# Antibody Fv design against a Georgenia anti-anti-sigma factor

A helical phenylalanine, with a leucine beside it and a glutamate a turn away, marks this site on an anti-anti-sigma factor from Georgenia (the sequence may be one domain of the protein). All structures and binding effects here are predictions, as none of these binders has been made or assayed.

Target: MPPGSGSADNAAPWSGSTAVLTAGDRTRLVLAGEVDASMNEELATCTTEITRLGQPLDVDVRNVTFMDSSVLAVIARLTQRLSGPVRVIGPSESVRFLLELTHLVDVIEILDEDPDA

Starting Fv: VH: EVQLQQSGPELVKPGASVKMSCKASGYTSPFPLDHWNKQSHGKSLEWIGYIDDDDVIKGYNHKFKGKATLTVDKSSSTAYMDVRTLTSEDSAVYYCGRQDISYSIYWGQGTTLTVSS VL: DVLMTQTPLSLPVSLGDQASISCRSSQTLLRDSGINFLEWYLQKPGQSPKLLIYKASNRASGVPDRFSGSGSGTDFTLKISRVEAEDLGVYYCFQSRSVPSTFGGGTKLEIK

Here is the predicted structure of the unmutated complex.
């Protein structure tokens, strides 16, 4: 079952997941679960697609339970490649600490709530 | 327990460049940040910059942009700092420090750089 | 750049005394997470600095409980409840809230 083909694809157990959605004039990267280096190929594919679309980006991390430097690197790369600020939606305390530790908070926007809700 | 081994002392002529290394051994957290600091004789420390373990997330003190370049070789767990266009003002002890996500910071023993004609 | 001002520059003590070192930053070190990005280091002669306190008040592993850090925002204090000979050296505060990260000028703890 290829990733992102529907609700059956999220039957993967405790592992992380990614999805790229288009909503009007914005792109949304949705991350969930434990997102780490094991997903580097999938994240690279997402990065290429998001860069190609060229729209302003929201990264939804409301359902992320763990992430490492590979996810932060994706956010950093996308911040460099896109013209508008990347918005990060719903970081947990641990995710926010990582964003602060790496100083990414100085070049992104953090939103506590989904702006489209 | 993380141990940081820095490369040995350097005696170089003005105008040259030097590349120092900082090799980590022992347990390594999944998200280390390596910091570099300069300490001229009898003075306080100056922070040069930081780099992650994947050579993607990095930042520099503006005073050292163009002077110092940070890189990482993930496969050997070694961080590097190139200092170019050396002058006598670059003579100092240079320290690497590894910040662990569990809020520990480990320091190397320092690399003494002497720039003399 | 965030200016870190330590006082005093030199702190003579007798062994067993309490010591108190102040660090003030020109900008807040507190982030929205509630974390103060302020650390304290001790550098003994001929050695690399050693972390004592992180996040303003947390003792690093292996640091005796006679060391304590306090403060938030722009004003921070390191206290040593009973100074021992091994505590002598230069103390630095360090902020990592803003790039560039910056050190204080140091406080030398020495015997009267």
């Amino acid at each position: 079952m290829p990733p992102g083909s529907g609700s059956a694809d999220n039957a993967a157990p405790w592992s992380g997941s990614t999805a790229v959605l288009t909503a009007g004039d914005r792109t949304r990267l949705v991350l969930a679960g434990e997102v780490d280096a094991s997903m580097n190929e999938e994240l690279a594919t997402c990065t290429t697609e998001i860069t190609r679309l060229g729209q302003p980006l929201d990264v939804d991390v409301r359902n992320v339970t763990f992430m490492d430097s590979s996810v932060l690197a994706v956010i950093a790369r996308l911040t460099q490649r896109l013209s508008g600020p990347v918005r990060v939606i719903g970081p947990s305390e641990s995710v926010r600490f990582l964003l602060e530790l790496t100083h990414l908070v100085d070049v992104i926007e953090i939103l506590d709530e989904d702006p489209d809700a | 327990e993380v141990q940081l081994q820095q490369s040995g002392p350097e005696l170089v002529k003005p105008g040259a460049s030097v590349k120092m290394s900082c090799k980590a051994s022992g347990y390594t957290s999944p998200f280390p940040l390596d910091h570099w600091n300069k300490q001229s004789h009898g003075k306080s420390l100056e922070w040069i910059g930081y780099i992650d373990d994947d050579d993607v997330i990095k930042g520099y003190n503006h005073k050292f942009k163009g002077k110092a370049t940070l890189t990482v070789d993930k496969s050997s767990s070694t961080a590097y700092m190139d200092v170019r266009t050396l002058t006598s003002e670059d003579s100092a002890v240079y320290y690497c420090g590894r910040q662990d996500i569990s809020y520990s910071i480990y320091w190397g023993q320092g690399t003494t750089l002497t720039v003399s004609s | 750049d965030v200016l870190m001002t330590q006082t005093p520059l030199s702190l003579p003590v007798s062994l067993g005394d309490q010591a108190s070192i102040s660090c003030r930053s020109s900008q807040t070190l507190l982030r929205d997470s509630g974390i103060n990005f302020l650390e304290w280091y001790l550098q003994k002669p001929g050695q690399s600095p050693k972390l004592l306190i992180y996040k303003a008040s947390n003792r690093a592993s292996g640091v005796p409980d006679r060391f304590s850090g306090s403060g938030s925002g722009t004003d921070f204090t390191l206290k040593i409840s009973r100074v021992e000979a091994e505590d002598l050296g230069v103390y630095y505060c360090f902020q990592s809230r803003s790039v560039p990260s910056t050190f204080g000028g140091g406080t030398k703890l020495e015997i009267k």

HC and LC denote the binder's heavy and light chains, each numbered sequentially rather than by an antibody scheme. Residues without a chain label in contact descriptions belong to the target. Each mutant is made from and compared with the template, the best design up to that point.

At the start, HC CDR-H2 lies along the target helix bearing Ser69, Ala73 and Arg77. LC CDR-L1 covers target Arg96, Phe97 and Glu100, and LC CDR-L3 meets the loop residue His103.

Mutant 1. LC Arg31Lys, Ser98Thr and Val99Asn are strongly disfavored by the calculation. No reliable bound arrangement emerges. In the template, LC Arg31 rests against target Glu100 and forms a salt bridge with Asp106, while LC Val99 contacts His103 and LC Ser98 only grazes it. Lysine keeps the charge but has less reach than arginine, and asparagine makes a nonpolar contact polar. Either could contribute.

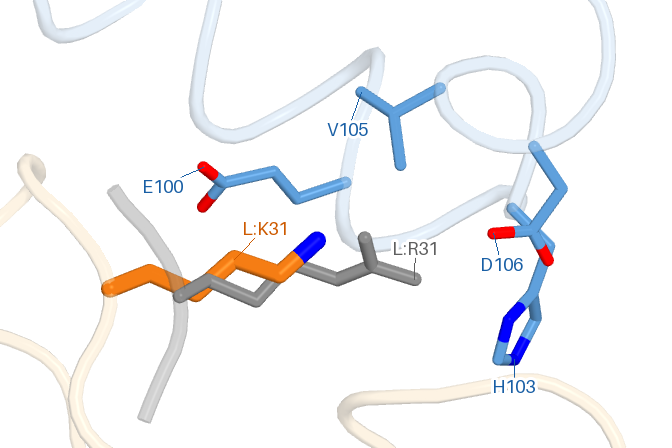
LC Arg31Lys beside target Glu100, His103, Val105 and Asp106, with the old side chain gray, the new one orange and target residues blue. Only one of the repeated predictions is pictured each time, with dashes for its possible hydrogen bonds; the text counts only contacts that most of the models share.

Mutant 2. With HC Leu33Tyr and LC Phe37Met, the modelled interface deteriorates sharply. Both original residues touch target Leu101, and LC Phe37 also lies against Phe97 and Glu100. The mutant cannot be placed with confidence. A bulky phenol may crowd Leu101, and flexible methionine may replace a flat ring poorly.

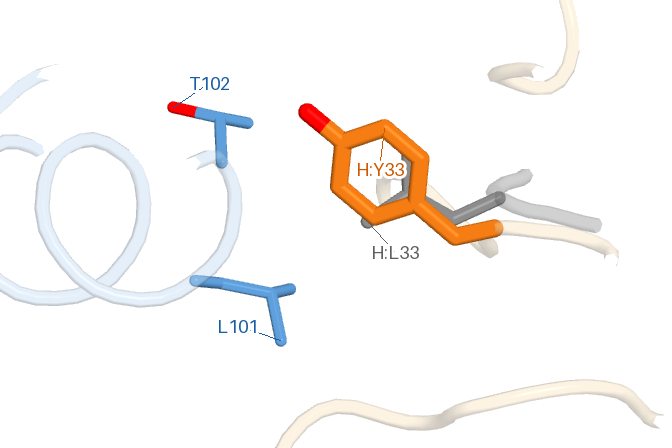
HC Leu33Tyr near target Leu101 and Thr102.

Mutant 3. HC Leu33Phe, HC Ile57Val and LC Phe37Ile make the modelled interaction much weaker. Again the binding position is uncertain. HC Ile57 normally fits against target Leu72, Ala73 and Thr102, and valine is a carbon shorter. The other substitutions reshape the contacts around Leu101. All three remain hydrophobic, which suggests that shape matters as well as nonpolar character.

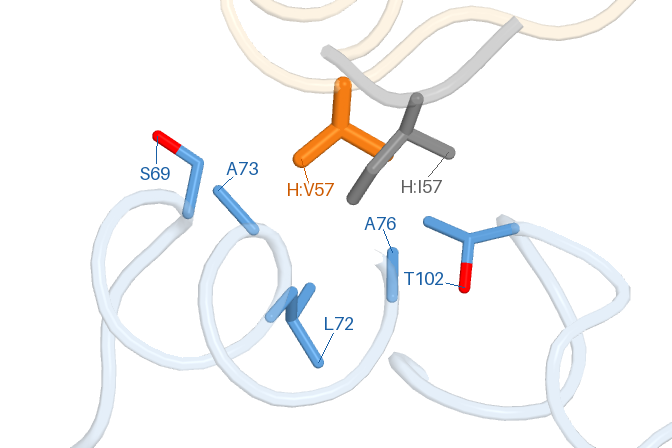
HC Ile57Val among target Ser69, Leu72, Ala73, Ala76 and Thr102.

Mutant 4. The calculation disfavors HC Tyr50Arg with LC Arg31Lys and Asp32Ser. HC Arg50 still contacts target His103 but lacks the tyrosine's hydrogen bond to the Thr102 backbone. LC Lys31 stays against Glu100 without bridging to Asp106. LC Ser32 hydrogen-bonds to Glu100, which the aspartate only brushed. Elsewhere, HC Pro30 gains contact with Ser69 and Ser70 and HC Phe31 with Leu104, while HC Val56 leaves Arg77. The lost polar links plausibly outweigh the gains.

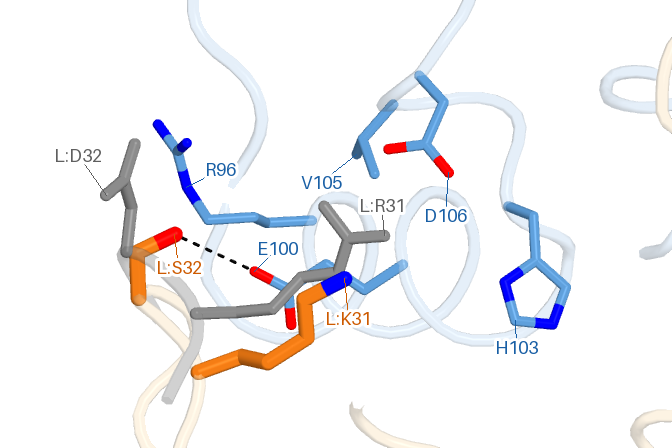
LC Arg31Lys and Asp32Ser with target Arg96, Glu100, His103, Val105 and Asp106.

Mutant 5. HC Tyr103Lys together with LC Ser98Arg is heavily disfavored by the calculation, and no dependable complex results. HC Tyr103, in CDR-H3, lies against target Phe97, and lysine puts a charge where an aromatic partner was. Arginine adds bulk and charge at the edge of target His103. Their separate effects are unknown.

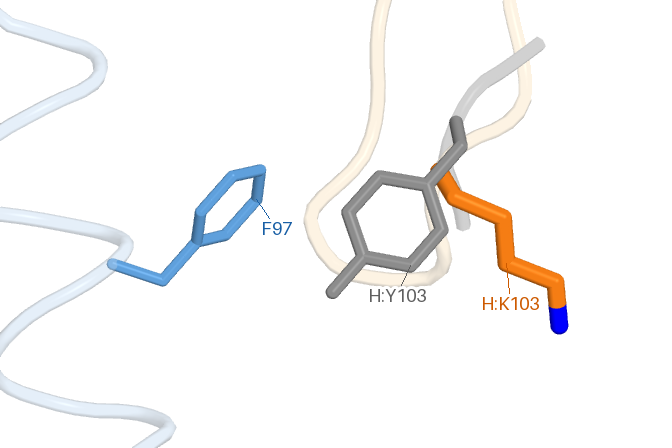
HC Tyr103Lys next to target Phe97.

Mutant 6. The modelled interaction gets far weaker with HC Val56Ile, HC Ile101Lys and LC Arg31Tyr. The mutant has no well-defined placement. In the template, HC Val56 touches target Ala73 and Arg77, and HC Ile101 touches Leu98. Lysine would bring charge to that leucine, and tyrosine cannot form the salt bridge to Asp106, so both are plausible liabilities.

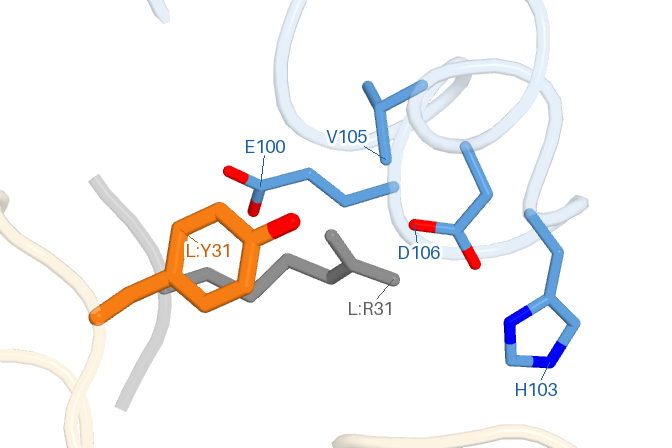
LC Arg31Tyr, overlaid on the template's pose, with target Glu100, His103, Val105 and Asp106.

Mutant 7. LC Arg31Lys, Ser33Thr and Ser96Thr cause the modelled interface to deteriorate badly. LC Ser33 normally contacts target Arg96 and hydrogen-bonds to Glu100 through both backbone and side chain, whereas LC Ser96 only skims His103. Threonine's extra methyl could disturb the Glu100 bonds, and the arginine is again missing. Without a trustworthy bound model, these remain inferences.

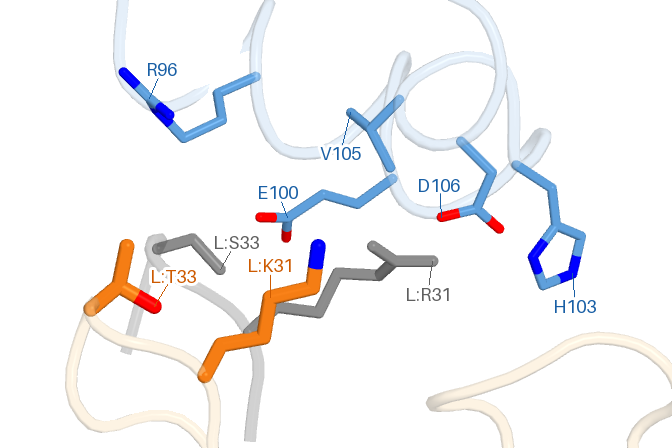
LC Ser33Thr and Arg31Lys, overlaid on the template's pose, with target Arg96, Glu100, His103, Val105 and Asp106.

Mutant 8. HC Tyr103Pro, LC Asp32Pro and LC Ser96Gly are strongly disfavored by the calculation, which settles on no convincing complex. The aromatic partner of target Phe97 is removed. The two LC residues make only marginal contact in the template, but proline restricts a backbone and glycine loosens it, so the loops facing Glu100 and His103 may change shape.

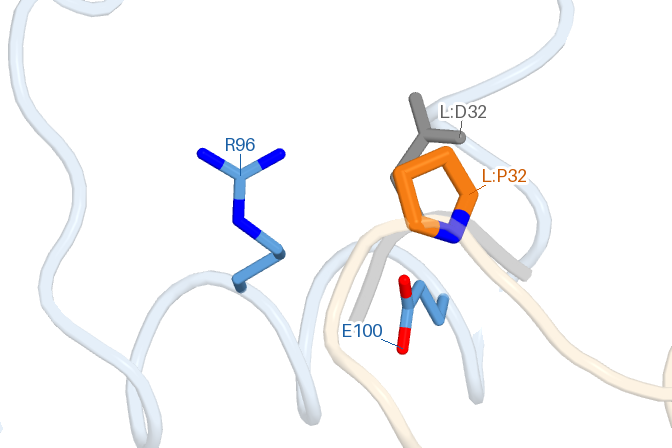
LC Asp32Pro near target Arg96 and Glu100.

Mutant 9. With HC Asp54Glu, LC Phe37Trp and LC Val99Ile, the modelled interaction gets much stronger. LC Trp37 keeps the contacts with target Phe97, Glu100 and Leu101 and adds a hydrogen bond to Glu100, which an indole NH can donate and phenylalanine cannot. HC Glu54 reaches Ser70 and Ala73, where aspartate only grazed Arg77. LC Ile99 stays against His103. HC Pro30 gains a backbone hydrogen bond with Ser69, HC Tyr50 contacts Thr102 and HC Ile57 contacts Ala76, though LC Ile35 leaves Phe97. The tryptophan is an appealing explanation, but its effect is not isolated. All three substitutions enter the template.

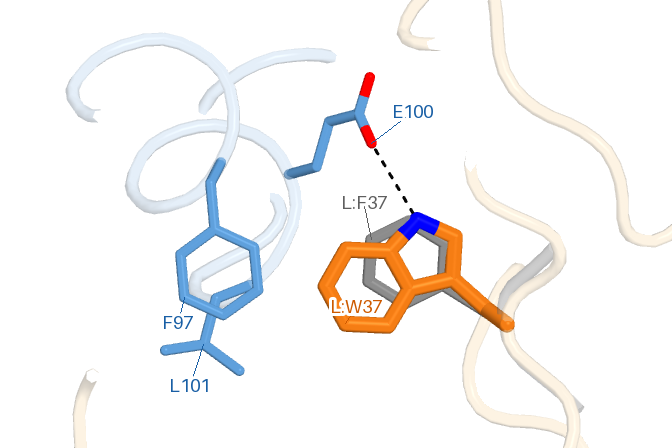
LC Phe37Trp with target Phe97, Glu100 and Leu101.

Mutant 10. The modelled interface improves with HC Pro32Tyr, Asp52Gly and Ile101Ser. HC position 32 has no persistent target contact before or after. HC Gly52 gives up faint contacts with target Ser69 and Ala73, and HC Ser101 only brushes Phe97 and Leu98, where isoleucine sat firmly against Leu98. Nearby, HC Phe31 gains Leu101, HC Glu54 shifts from Ser70 to Ser69, and HC Val56 replaces HC Ile57 at Ala76, while HC Tyr50 loses its packing against Thr102. These contacts do not clearly explain the gain, which may come from loop conformation. The mutant becomes the template.

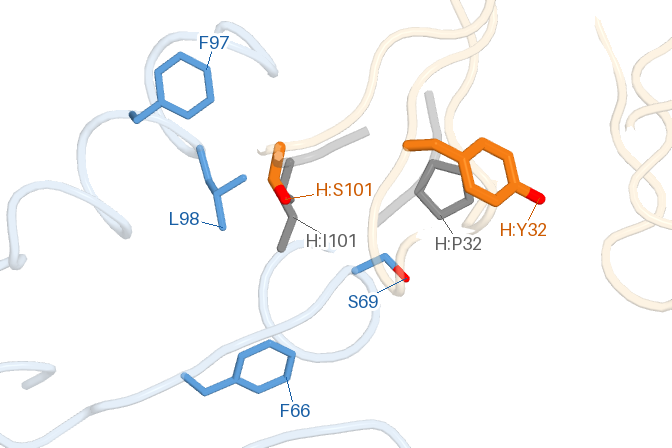
HC Ile101Ser and Pro32Tyr with target Phe66, Ser69, Phe97 and Leu98.

Mutant 11. LC Lys55Trp plus Ile99Tyr makes the modelled interaction far weaker. The new rings keep the same target partners, Phe97 for LC Trp55 and His103 for LC Tyr99. LC Ser96 gains a backbone hydrogen bond to His103, while HC Tyr50 loses contact with that histidine. Crowding around His103 is possible, but such modest contact changes hardly account for the size of the drop.

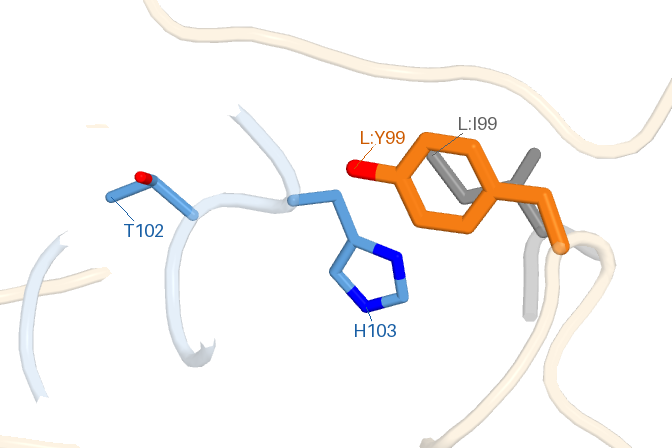
LC Ile99Tyr beside target Thr102 and His103.

Mutant 12. The calculation strongly disfavors HC Asp53Ala with LC Arg31Ser. HC Ala53 loses the hydrogen bond to target Ser69 and is left scarcely touching it. LC Ser31 makes no lasting contact, whereas arginine lay against Glu100 and Val105 and paired with Asp106. Neither short side chain replaces what it removes, which probably explains the decline.

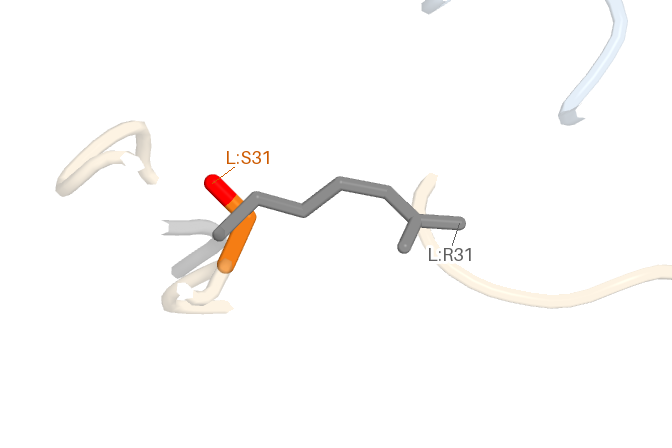
LC Arg31Ser, with the template overlaid on the mutant's pose and no target residue near enough to draw.

Mutant 13. Under HC Tyr50Pro, HC Glu54Ile and LC Arg97Ser, the modelled interface deteriorates greatly. HC Pro50 loses both the bond to the target Thr102 backbone and the His103 contact. HC Ile54 keeps Ser69 but loses Ala73 and the salt bridge to Arg77 that glutamate makes in this template. LC position 97 stays peripheral, near His103. The binder shifts, moving HC Phe31 from Ser69, Leu72 and Leu101 onto Thr65, Phe66 and Met67. Losing polar anchors on both helices may permit this slide.

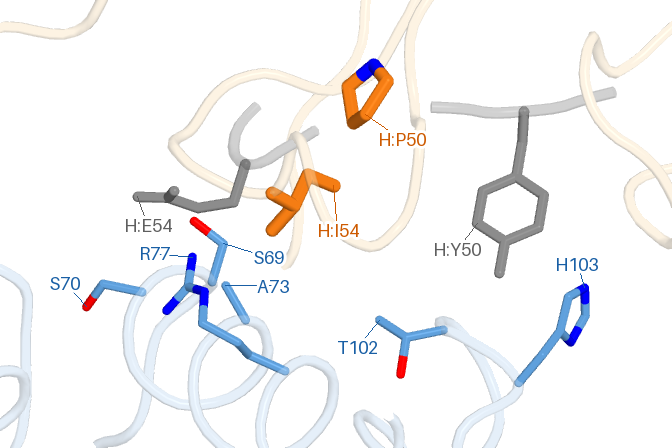
HC Glu54Ile and Tyr50Pro with target Ser69, Ser70, Ala73, Arg77, Thr102 and His103.

Mutant 14. HC Phe31Val and Asp53Pro are favored by the calculation. HC Val31 keeps target Leu72 and Leu98, gives up Ser69, Leu101 and Thr102, and gains Asp68. HC Pro53 rests against Ser69 in place of the hydrogen bond, and HC Glu54 leaves that serine. The bond is thus dispensable in this setting. Proline may supply contact and rigidity that alanine did not, although the valine could equally be responsible. Both substitutions are kept.

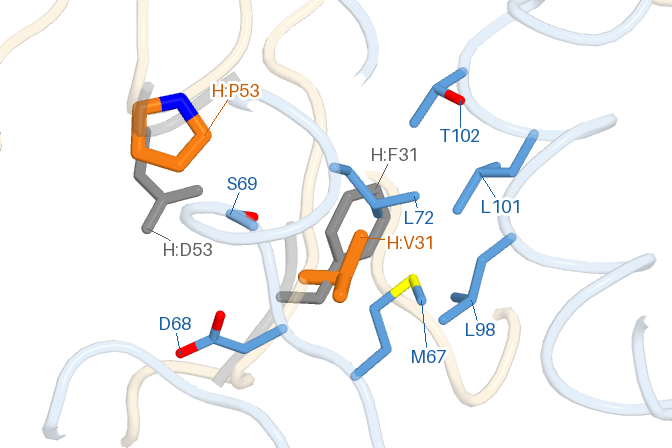
HC Phe31Val and Asp53Pro with target Met67, Asp68, Ser69, Leu72, Leu98, Leu101 and Thr102.

Mutant 14 is the best design overall, with a confidently modelled interface and a predicted interaction far stronger than the starting one. It carries HC Phe31Val, Pro32Tyr, Asp52Gly, Asp53Pro, Asp54Glu and Ile101Ser, plus LC Phe37Trp and Val99Ile.

Final Fv: VH: EVQLQQSGPELVKPGASVKMSCKASGYTSPVYLDHWNKQSHGKSLEWIGYIGPEDVIKGYNHKFKGKATLTVDKSSSTAYMDVRTLTSEDSAVYYCGRQDSSYSIYWGQGTTLTVSS VL: DVLMTQTPLSLPVSLGDQASISCRSSQTLLRDSGINWLEWYLQKPGQSPKLLIYKASNRASGVPDRFSGSGSGTDFTLKISRVEAEDLGVYYCFQSRSIPSTFGGGTKLEIK

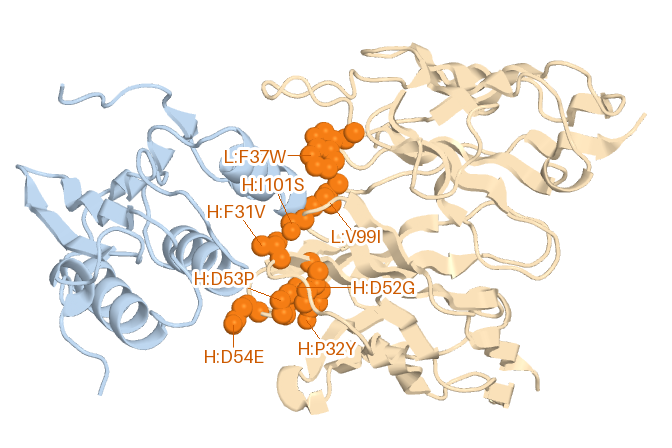
The final complex, with the target pale blue, the binder pale orange and side chains that differ from the start as orange spheres.

The predictions favor aromatic cover for target Phe97 from HC Tyr103 and LC Trp37, with hydrogen bonds to Glu100 from that tryptophan and LC Ser33. They favor arginine at LC 31 to reach Asp106, and tyrosine at HC 50 to bond with the Thr102 backbone beside His103. Target Leu72, Ala73, Leu98 and Leu101 suit aliphatic partners at HC 31, 33, 56 and 57, as His103 does at LC 99. Around target Ser69 and Ala73, the favored design uses the backbone of HC Pro30, proline at HC 53 and glutamate at HC 54.

The calculations argue against replacing LC Arg31, even with lysine, or removing the rings at HC 50, HC 103 and LC 37. Added rings at HC 33, LC 55 and LC 99 also occur only in disfavored mutants. Every mutant combines substitutions, so these preferences are patterns across designs rather than isolated effects.